# Mutating a minibinder against a halobacterial universal stress protein

The target is a nucleotide-binding universal stress protein of the UspA family, from Halobacteria.

Target sequence: MAVLAAIGEEEASKRVIEVAADLATAYDDTLVVVHVIPEQEVDEHIRTMRELPGYSDTGVSDESDRAADFVRRMVEQTLDREQRERVDVAGRVGRPETQVRSVAEEVDARYVVIGGRNQSPVGKAMFGSTTQSILLNSDRPVLTVRTPDSS

Starting binder: NFPPYGFFRAKSGRLYPVFASPEIVREYLKDASKEDREELLEILAKLKEKSYPYYIYFIEEEERIVRQ

Computed backbone of the complex, before any changes:
Amino acid sequence: MAVLAAIGEEEASKRVIEVAADLATAYDDTLVVVHVIPEQEVDEHIRTMRELPGYSDTGVSDESDRAADFVRRMVEQTLDREQRERVDVAGRVGRPETQVRSVAEEVDARYVVIGGRNQSPVGKAMFGSTTQSILLNSDRPVLTVRTPDSS
Amino acid sequence: NFPPYGFFRAKSGRLYPVFASPEIVREYLKDASKEDREELLEILAKLKEKSYPYYIYFIEEEERIVRQ
């Protein structure tokens, strides 16, 4: 079994990794950390690059590998060497809720750990759209990590 | 390591990878002129203006390497 952390791009993602690593240690599980890039953002980024003067596509790109490398670097900045021995990283493209659920099934996740919540202008707690989608579509226990300085 | 999305052709005619792993970027920059580096930085800056936060992370990393 594993603990699955689904992370974004923000500094608060380091806190998600820390909490998930502690949980994995407590259960003697491996930690799996995933980042999901929405397909629309990949398409839009490629379109933007094609508008740059002097730019040419190679026609081949594995965005999953790029996302996995992003996760690996975030883990290296967050966890020490001994903790990292039991960490696997993953990158996915697609809808966050679908891809997180898919990875959770693949690794037989005990918990899905997510973070990053937006506060509404009126001071009520809200989840961001991605966090909310993962929470509502998970068939596994979800643990949400709040940060003191969310924005 | 991951391959670039593509290449930027500088006015010199030389090609520079865009969104490649740092090792690949450093290899292409090994003998790059100051002028080529400035052109690449301009392109990266334009790309950054319209980028999703995930991509900004990689653009800034590449900018750092180019400025060395």
């Amino acid at each position: 079994m594993a603990v699955l952390a689904a992370i974004g791009e923000e500094e608060a993602s380091k806190r998600v990794i820390e909490v998930a690593a502690d949980l994995a240690t407590a259960y003697d599980d491996t930690l799996v950390v995933v980042h999901v890039i929405p397909e629309q953002e990949v398409d839009e980024h490629i379109r933007t690059m094609r508008e740059l003067p002097g730019y040419s596509d190679t026609g081949v790109s594995d965005e999953s590998d790029r996302a996995a490398d992003f996760v690996r670097r975030m883990v290296e900045q967050t966890l020490d060497r001994e903790q990292r021995e039991r960490v696997d990283v993953a990158g996915r493209v697609g809808r966050p809720e679908t891809q997180v659920r898919s990875v959770a099934e693949e690794v037989d996740a005990r918990y899905v750990v997510i973070g990053g919540r937006n506060q509404s202008p009126v001071g009520k707690a809200m989840f961001g759209s991605t966090t909310q989608s993962i929470l509502l579509n998970s068939d596994r226990p979800v643990l949400t990590v709040r940060t003191p300085d969310s924005s | 390591n991951f391959p670039p999305y593509g290449f930027f052709r500088a006015k010199s005619g030389r090609l520079y990878p865009v969104f490649a792993s740092p090792e690949i970027v450093r290899e292409y920059l090994k003998d790059a002129s100051k002028e080529d580096r400035e052109e690449l930085l301009e392109i990266l800056a334009k790309l950054k203006e319209k980028s999703y936060p995930y991509y900004i992370y990689f653009i800034e990393e590449e900018e750092r390497i180019v400025r060395q």

Every structure and every effect on binding here is a computational prediction, not a measurement.

## Leucine in place of Gly6, tryptophan in place of Phe58

Applied to the starting binder, our template, these mutations yield a far looser predicted binder. In the template, Gly6 makes a backbone hydrogen bond to target Tyr55, and Phe58 rests against target Arg66 and Phe70. The variant cannot be placed reliably, so crowding by either larger side chain is only a guess.

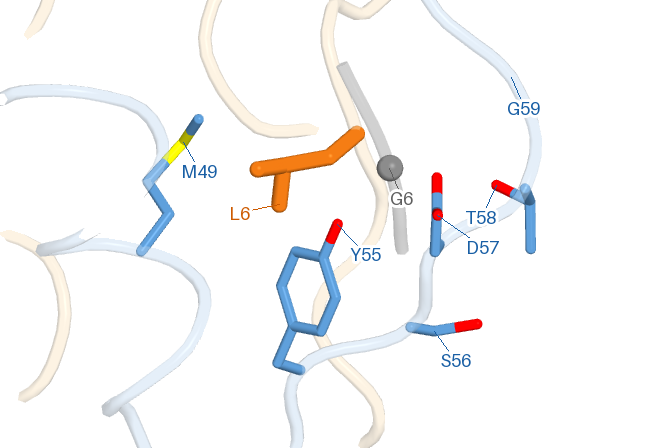
Leucine in place of Gly6 near target Met49 and Tyr55, with the old side chain gray, the new orange and target residues blue. Dashes in these pictures mark polar contacts in a single prediction; some don't hold up in repeat predictions, and the text doesn't count them.

## Histidine in place of Phe2, glycine in place of Arg9

Predictions put this variant below the template. His2 keeps the phenylalanine's contacts with target Arg66 and Asp69 and adds Asp65, while Gly9 preserves the backbone bond to target Gly54. Elsewhere, binder Tyr52 and Tyr54 let go of target Glu9. Glycine may also make the binder's first strand too flexible.

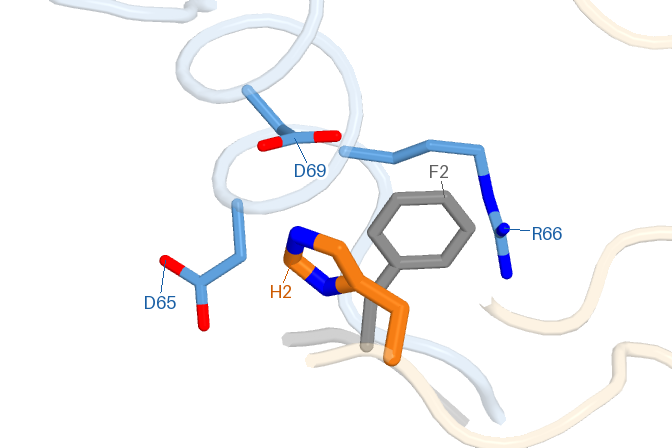
Histidine in place of Phe2, beside target Asp65, Arg66 and Asp69.

## Serine in place of Phe7, methionine in place of Ile43

This variant is expected to bind more loosely. Ser7 still pairs its backbone with target Ser56 but loses the ring's contact with Thr58. Ile43 touched target Leu52 and Pro53, whereas methionine reaches only Leu52. Thinner packing at either site could be responsible.

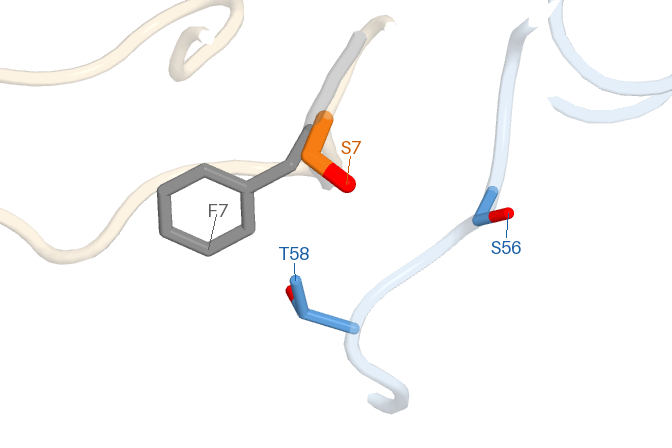
Serine in place of Phe7, with target Ser56 and Thr58.

## Glutamate in place of both Tyr55 and Tyr57

The computed verdict is strongly unfavorable. In the template's third helix, Tyr55 lies against target His45 and hydrogen-bonds to Glu63, while Tyr57 meets target Phe70 and Arg73. No dependable complex emerges for the variant. Lost aromatic surface and repulsion near target Glu63 are plausible causes.

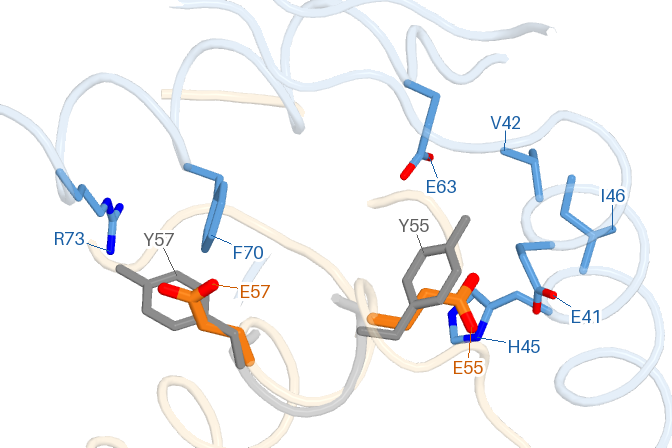
Glutamates in place of binder Tyr55 and Tyr57, overlaid on the template's pose near target His45, Glu63, Phe70 and Arg73.

## Histidine in place of both Tyr54 and Tyr55

The modelled effect on binding is a large loss. Binder Tyr54 normally nestles among target residues including His35, Ile37 and Phe70, hydrogen-bonding to Glu63 and the backbone of Arg66 and Ala67. The variant's position is uncertain, but shorter, more polar rings may fill neither this pocket nor the neighboring site by target His45.

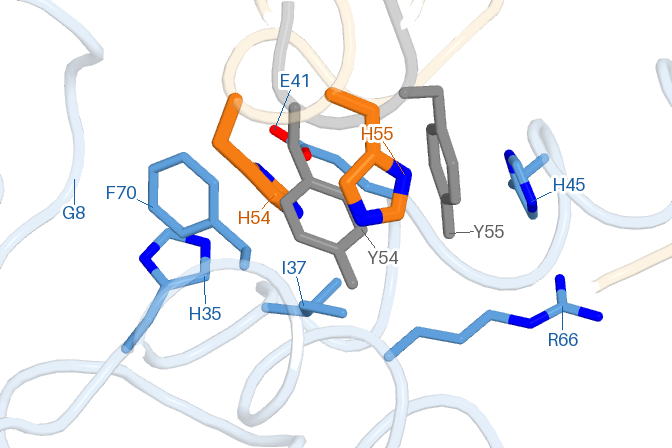
Histidines in place of binder Tyr54 and Tyr55, among target His35, Ile37, His45 and Phe70.

## Serine in place of Tyr54, leucine in place of Phe58

Adding these mutations should make predicted binding much weaker. Of the tyrosine's many partners, Ser54 retains only target Glu9, and Leu58 has no stable contact where phenylalanine met target Arg66 and Phe70. The third helix appears to need bulk here, though the two effects cannot be separated.

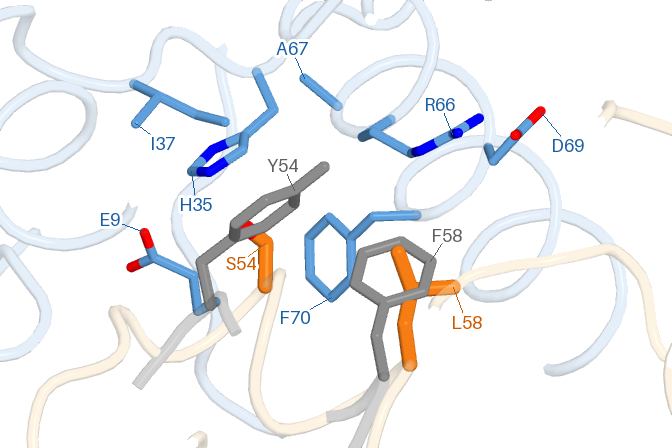
Serine in place of Tyr54 and leucine in place of Phe58, near target Glu9, Arg66 and Phe70.

## Serine in place of Pro4, tyrosine in place of Gly6

Together these yield a looser predicted binder. Pro4 only grazed the target, whereas Ser4 engages target Ser61, Asp62 and Arg66. Tyr6 reaches target Met49, Tyr55 and Ser61 but lacks glycine's backbone bond. Binder Phe2 and Pro3 also lose target Arg66, suggesting that the new contacts displace more useful ones.

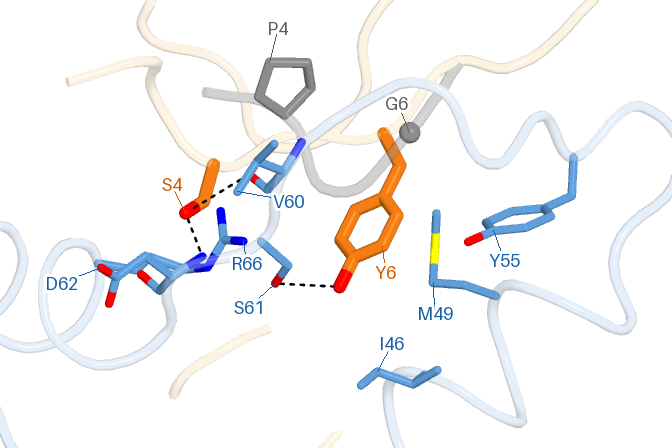
Serine in place of Pro4 and tyrosine in place of Gly6, with target Met49, Tyr55, Ser61 and Asp62.

## Histidine in place of Tyr5, glutamine in place of Ala20

The calculation ranks this pair below the template. On the first strand, His5 makes new hydrogen bonds to target Ser61 and Arg66 but gives up tyrosine's packing against His45, Glu63 and Arg66. Ala20 skimmed target Arg66, and Gln20 finds no lasting partner. Polar bonds may be poor compensation for lost packing.

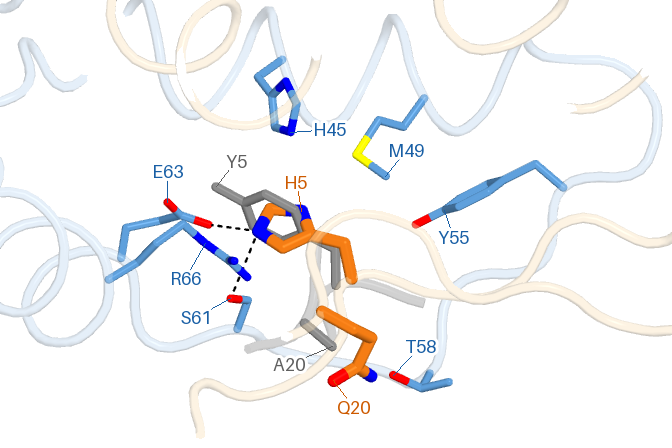
Histidine in place of Tyr5 and glutamine in place of Ala20, with target His45, Ser61, Glu63 and Arg66.

## Serine in place of Arg9, tryptophan in place of Tyr54

This variant is predicted to bind far more loosely, and it settles into no trustworthy arrangement. Arg9 held target Gly54 through its backbone, which serine could also do. Suspicion therefore falls on the bulky tryptophan in the pocket by target His35 and Ile37, though neither mutation is tested alone.

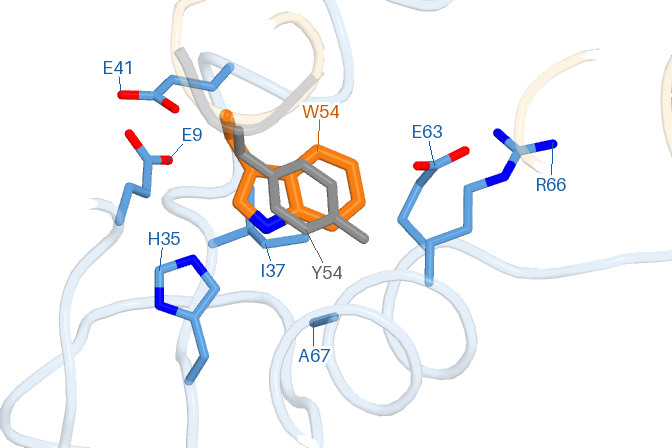
Tryptophan in place of Tyr54, among target His35, Ile37, Glu63 and Ala67.

## Tryptophan in place of Phe2, leucine in place of Tyr5

The computed verdict is essentially no change, so the template stays. Trp2 keeps target Arg66 but drops Asp69. Leu5 loses target His45 and Glu63 while retaining the backbone bonds and packing against Met49, Ser61 and Arg66. Hydrophobic contact may matter more at position 5 than tyrosine's hydroxyl.

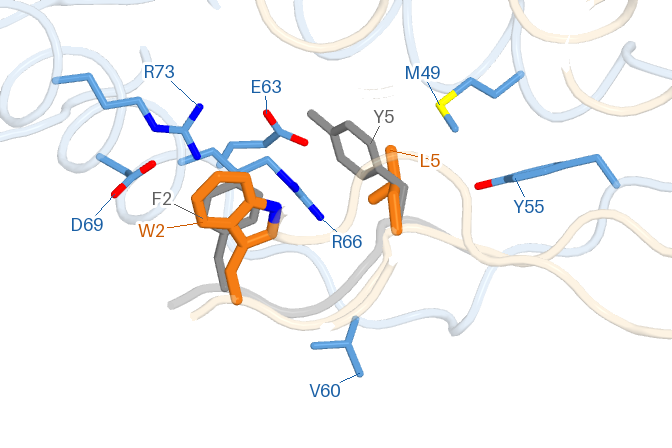
Tryptophan in place of Phe2 and leucine in place of Tyr5, near target Met49, Arg66 and Asp69.

## Glutamate in place of both Phe2 and Pro22

The modelled effect is severely unfavorable. Phe2 lay against target Arg66 and Asp69, while Pro22, in the binder's first helix, brushed target Arg73. With no reliable structure for the variant, repulsion between Glu2 and the target's nearby aspartates remains conjecture.

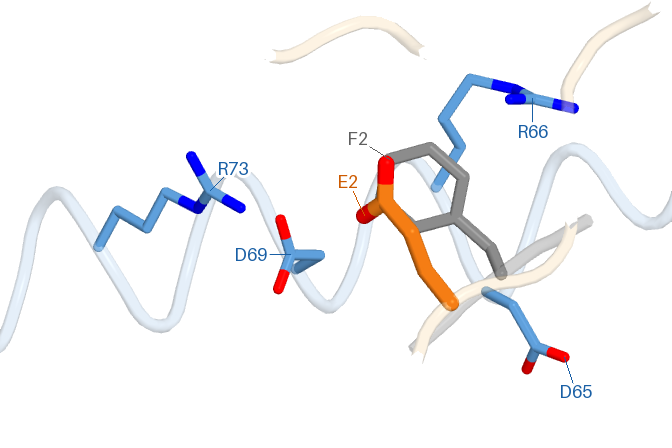
Glutamate in place of Phe2, overlaid on the template's pose beside target Asp65, Arg66 and Asp69.

## Isoleucine in place of Phe7, valine in place of Ile43

These mutations are expected to weaken binding. Ile7 reproduces phenylalanine's contacts with target Ser56 and Thr58. On the second helix, the shorter Val43 loses target Pro53 and scarcely reaches Leu52, hinting that this position needs size. Binder Tyr52 and Tyr54 also lose target Glu9.

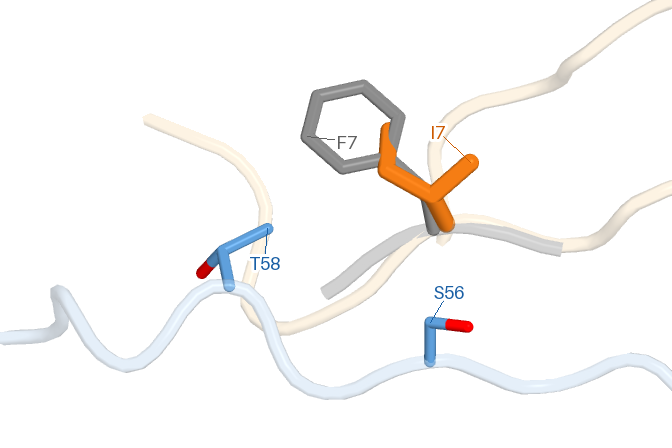
Isoleucine in place of Phe7, with target Ser56 and Thr58.

## Tryptophan in place of Phe8, isoleucine in place of Tyr55

This pair yields a much looser predicted binder, with no convincing fit to inspect. In the template, Phe8 touches target Gly54, and Tyr55 meets target His45 and Glu63. Each variant replacing binder Tyr55 fares badly, suggesting that the tyrosine matters, although a second mutation always comes along.

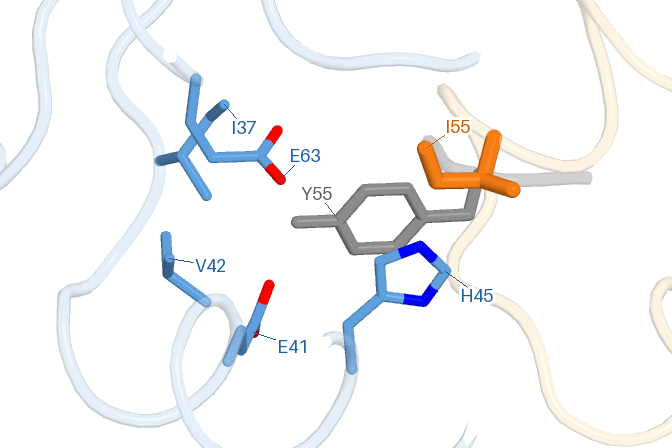
Isoleucine in place of binder Tyr55, near target Glu41, His45 and Glu63.

## Threonine in place of Phe2, methionine in place of Gly6

Predictions place this variant behind the template. Thr2 abandons target Arg66 and Asp69 and only brushes Ser61. Met6 leans on target Met49 and Tyr55, but the backbone bonds from binder positions 5 and 6 to that tyrosine disappear. A large side chain here may disturb the strand's close approach.

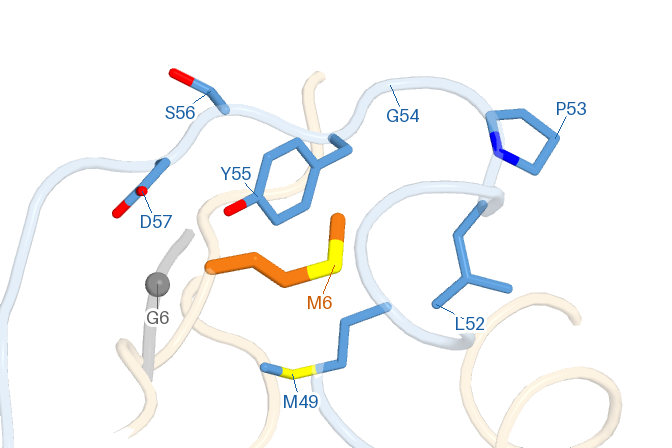
Methionine in place of Gly6, beside target Met49 and Tyr55.

## Isoleucine in place of Val18, phenylalanine in place of Ile43

This variant is predicted to bind more tightly and becomes the template. Ile18, on the second strand, touches target Tyr55 as valine did. Phe43 keeps target Leu52 and trades Pro53 for that same tyrosine, so the larger pair may enclose its ring more snugly. Elsewhere, binder Tyr5 gains target Ile46, and binder Tyr52 shifts its hydrogen bond from target Glu9 to Glu44.

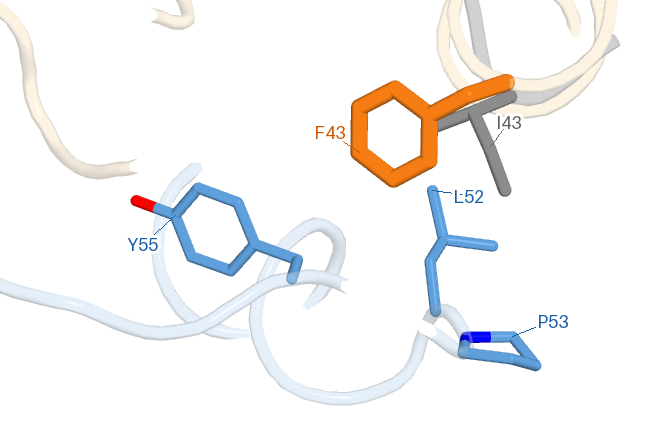
Phenylalanine in place of Ile43, with target Leu52, Pro53 and Tyr55.

## Serine in place of Phe19, threonine in place of Tyr52

Adding these loop mutations to the new template is expected to tighten binding, and both are kept. Ser19 sheds the packing against target His45 and Met49 but preserves the backbone bond to Arg66. Thr52 leaves target Glu44 and hydrogen-bonds to Glu41.

Binder Pro3, Tyr5 and Tyr55 gain interactions with target Asp62, Arg66 and Glu41, respectively. Smaller side chains may let the surrounding interface settle, though neither mutation can be credited alone.

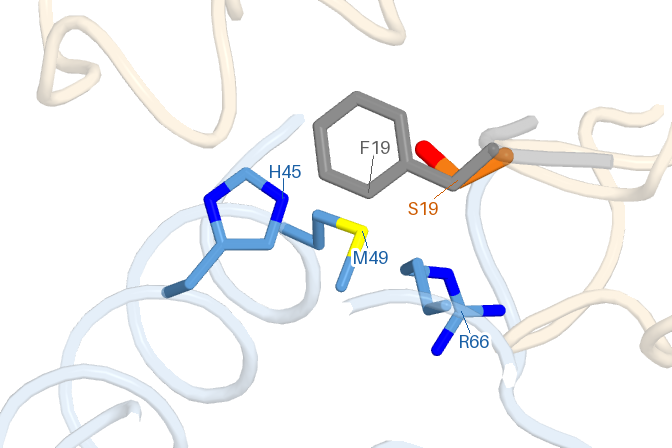
Serine in place of Phe19, near target His45, Met49 and Arg66.

## The design with Ile18, Ser19, Phe43 and Thr52

This last template is the best overall, with predicted binding far better than the start's.

Final binder: NFPPYGFFRAKSGRLYPISASPEIVREYLKDASKEDREELLEFLAKLKEKSTPYYIYFIEEEERIVRQ

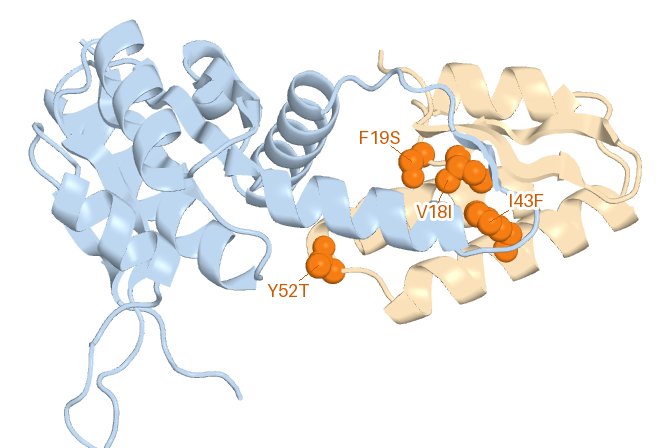
The final complex, with the target pale blue, the binder pale orange and side chains that differ from the start as orange spheres.

## What this target wants from a binder

The predictions favor an aromatic face on the binder's third helix: Tyr54 in the pocket of target His35, Ile37 and Phe70, Tyr55 against target His45, and Tyr57 and Phe58 around target Phe70. Alongside them, binder Glu61 forms a salt bridge with target Arg73.

They also favor a first strand that bonds through its backbone to target Gly54, Ser56 and Thr58, with tyrosine or perhaps leucine at binder position 5 and glycine at 6. Position 2 appears to suit a large, hydrophobic ring. Isoleucine at 18 with phenylalanine at 43 is preferred around target Tyr55, as is a pair of small hydroxyl-bearing residues at 19 and 52.

Because all mutations come in pairs, the warnings are inferences: avoid replacing the third helix's contacting aromatics, adding bulk at position 6, shrinking position 43, or putting negative charge near target Glu63, Asp65 and Asp69.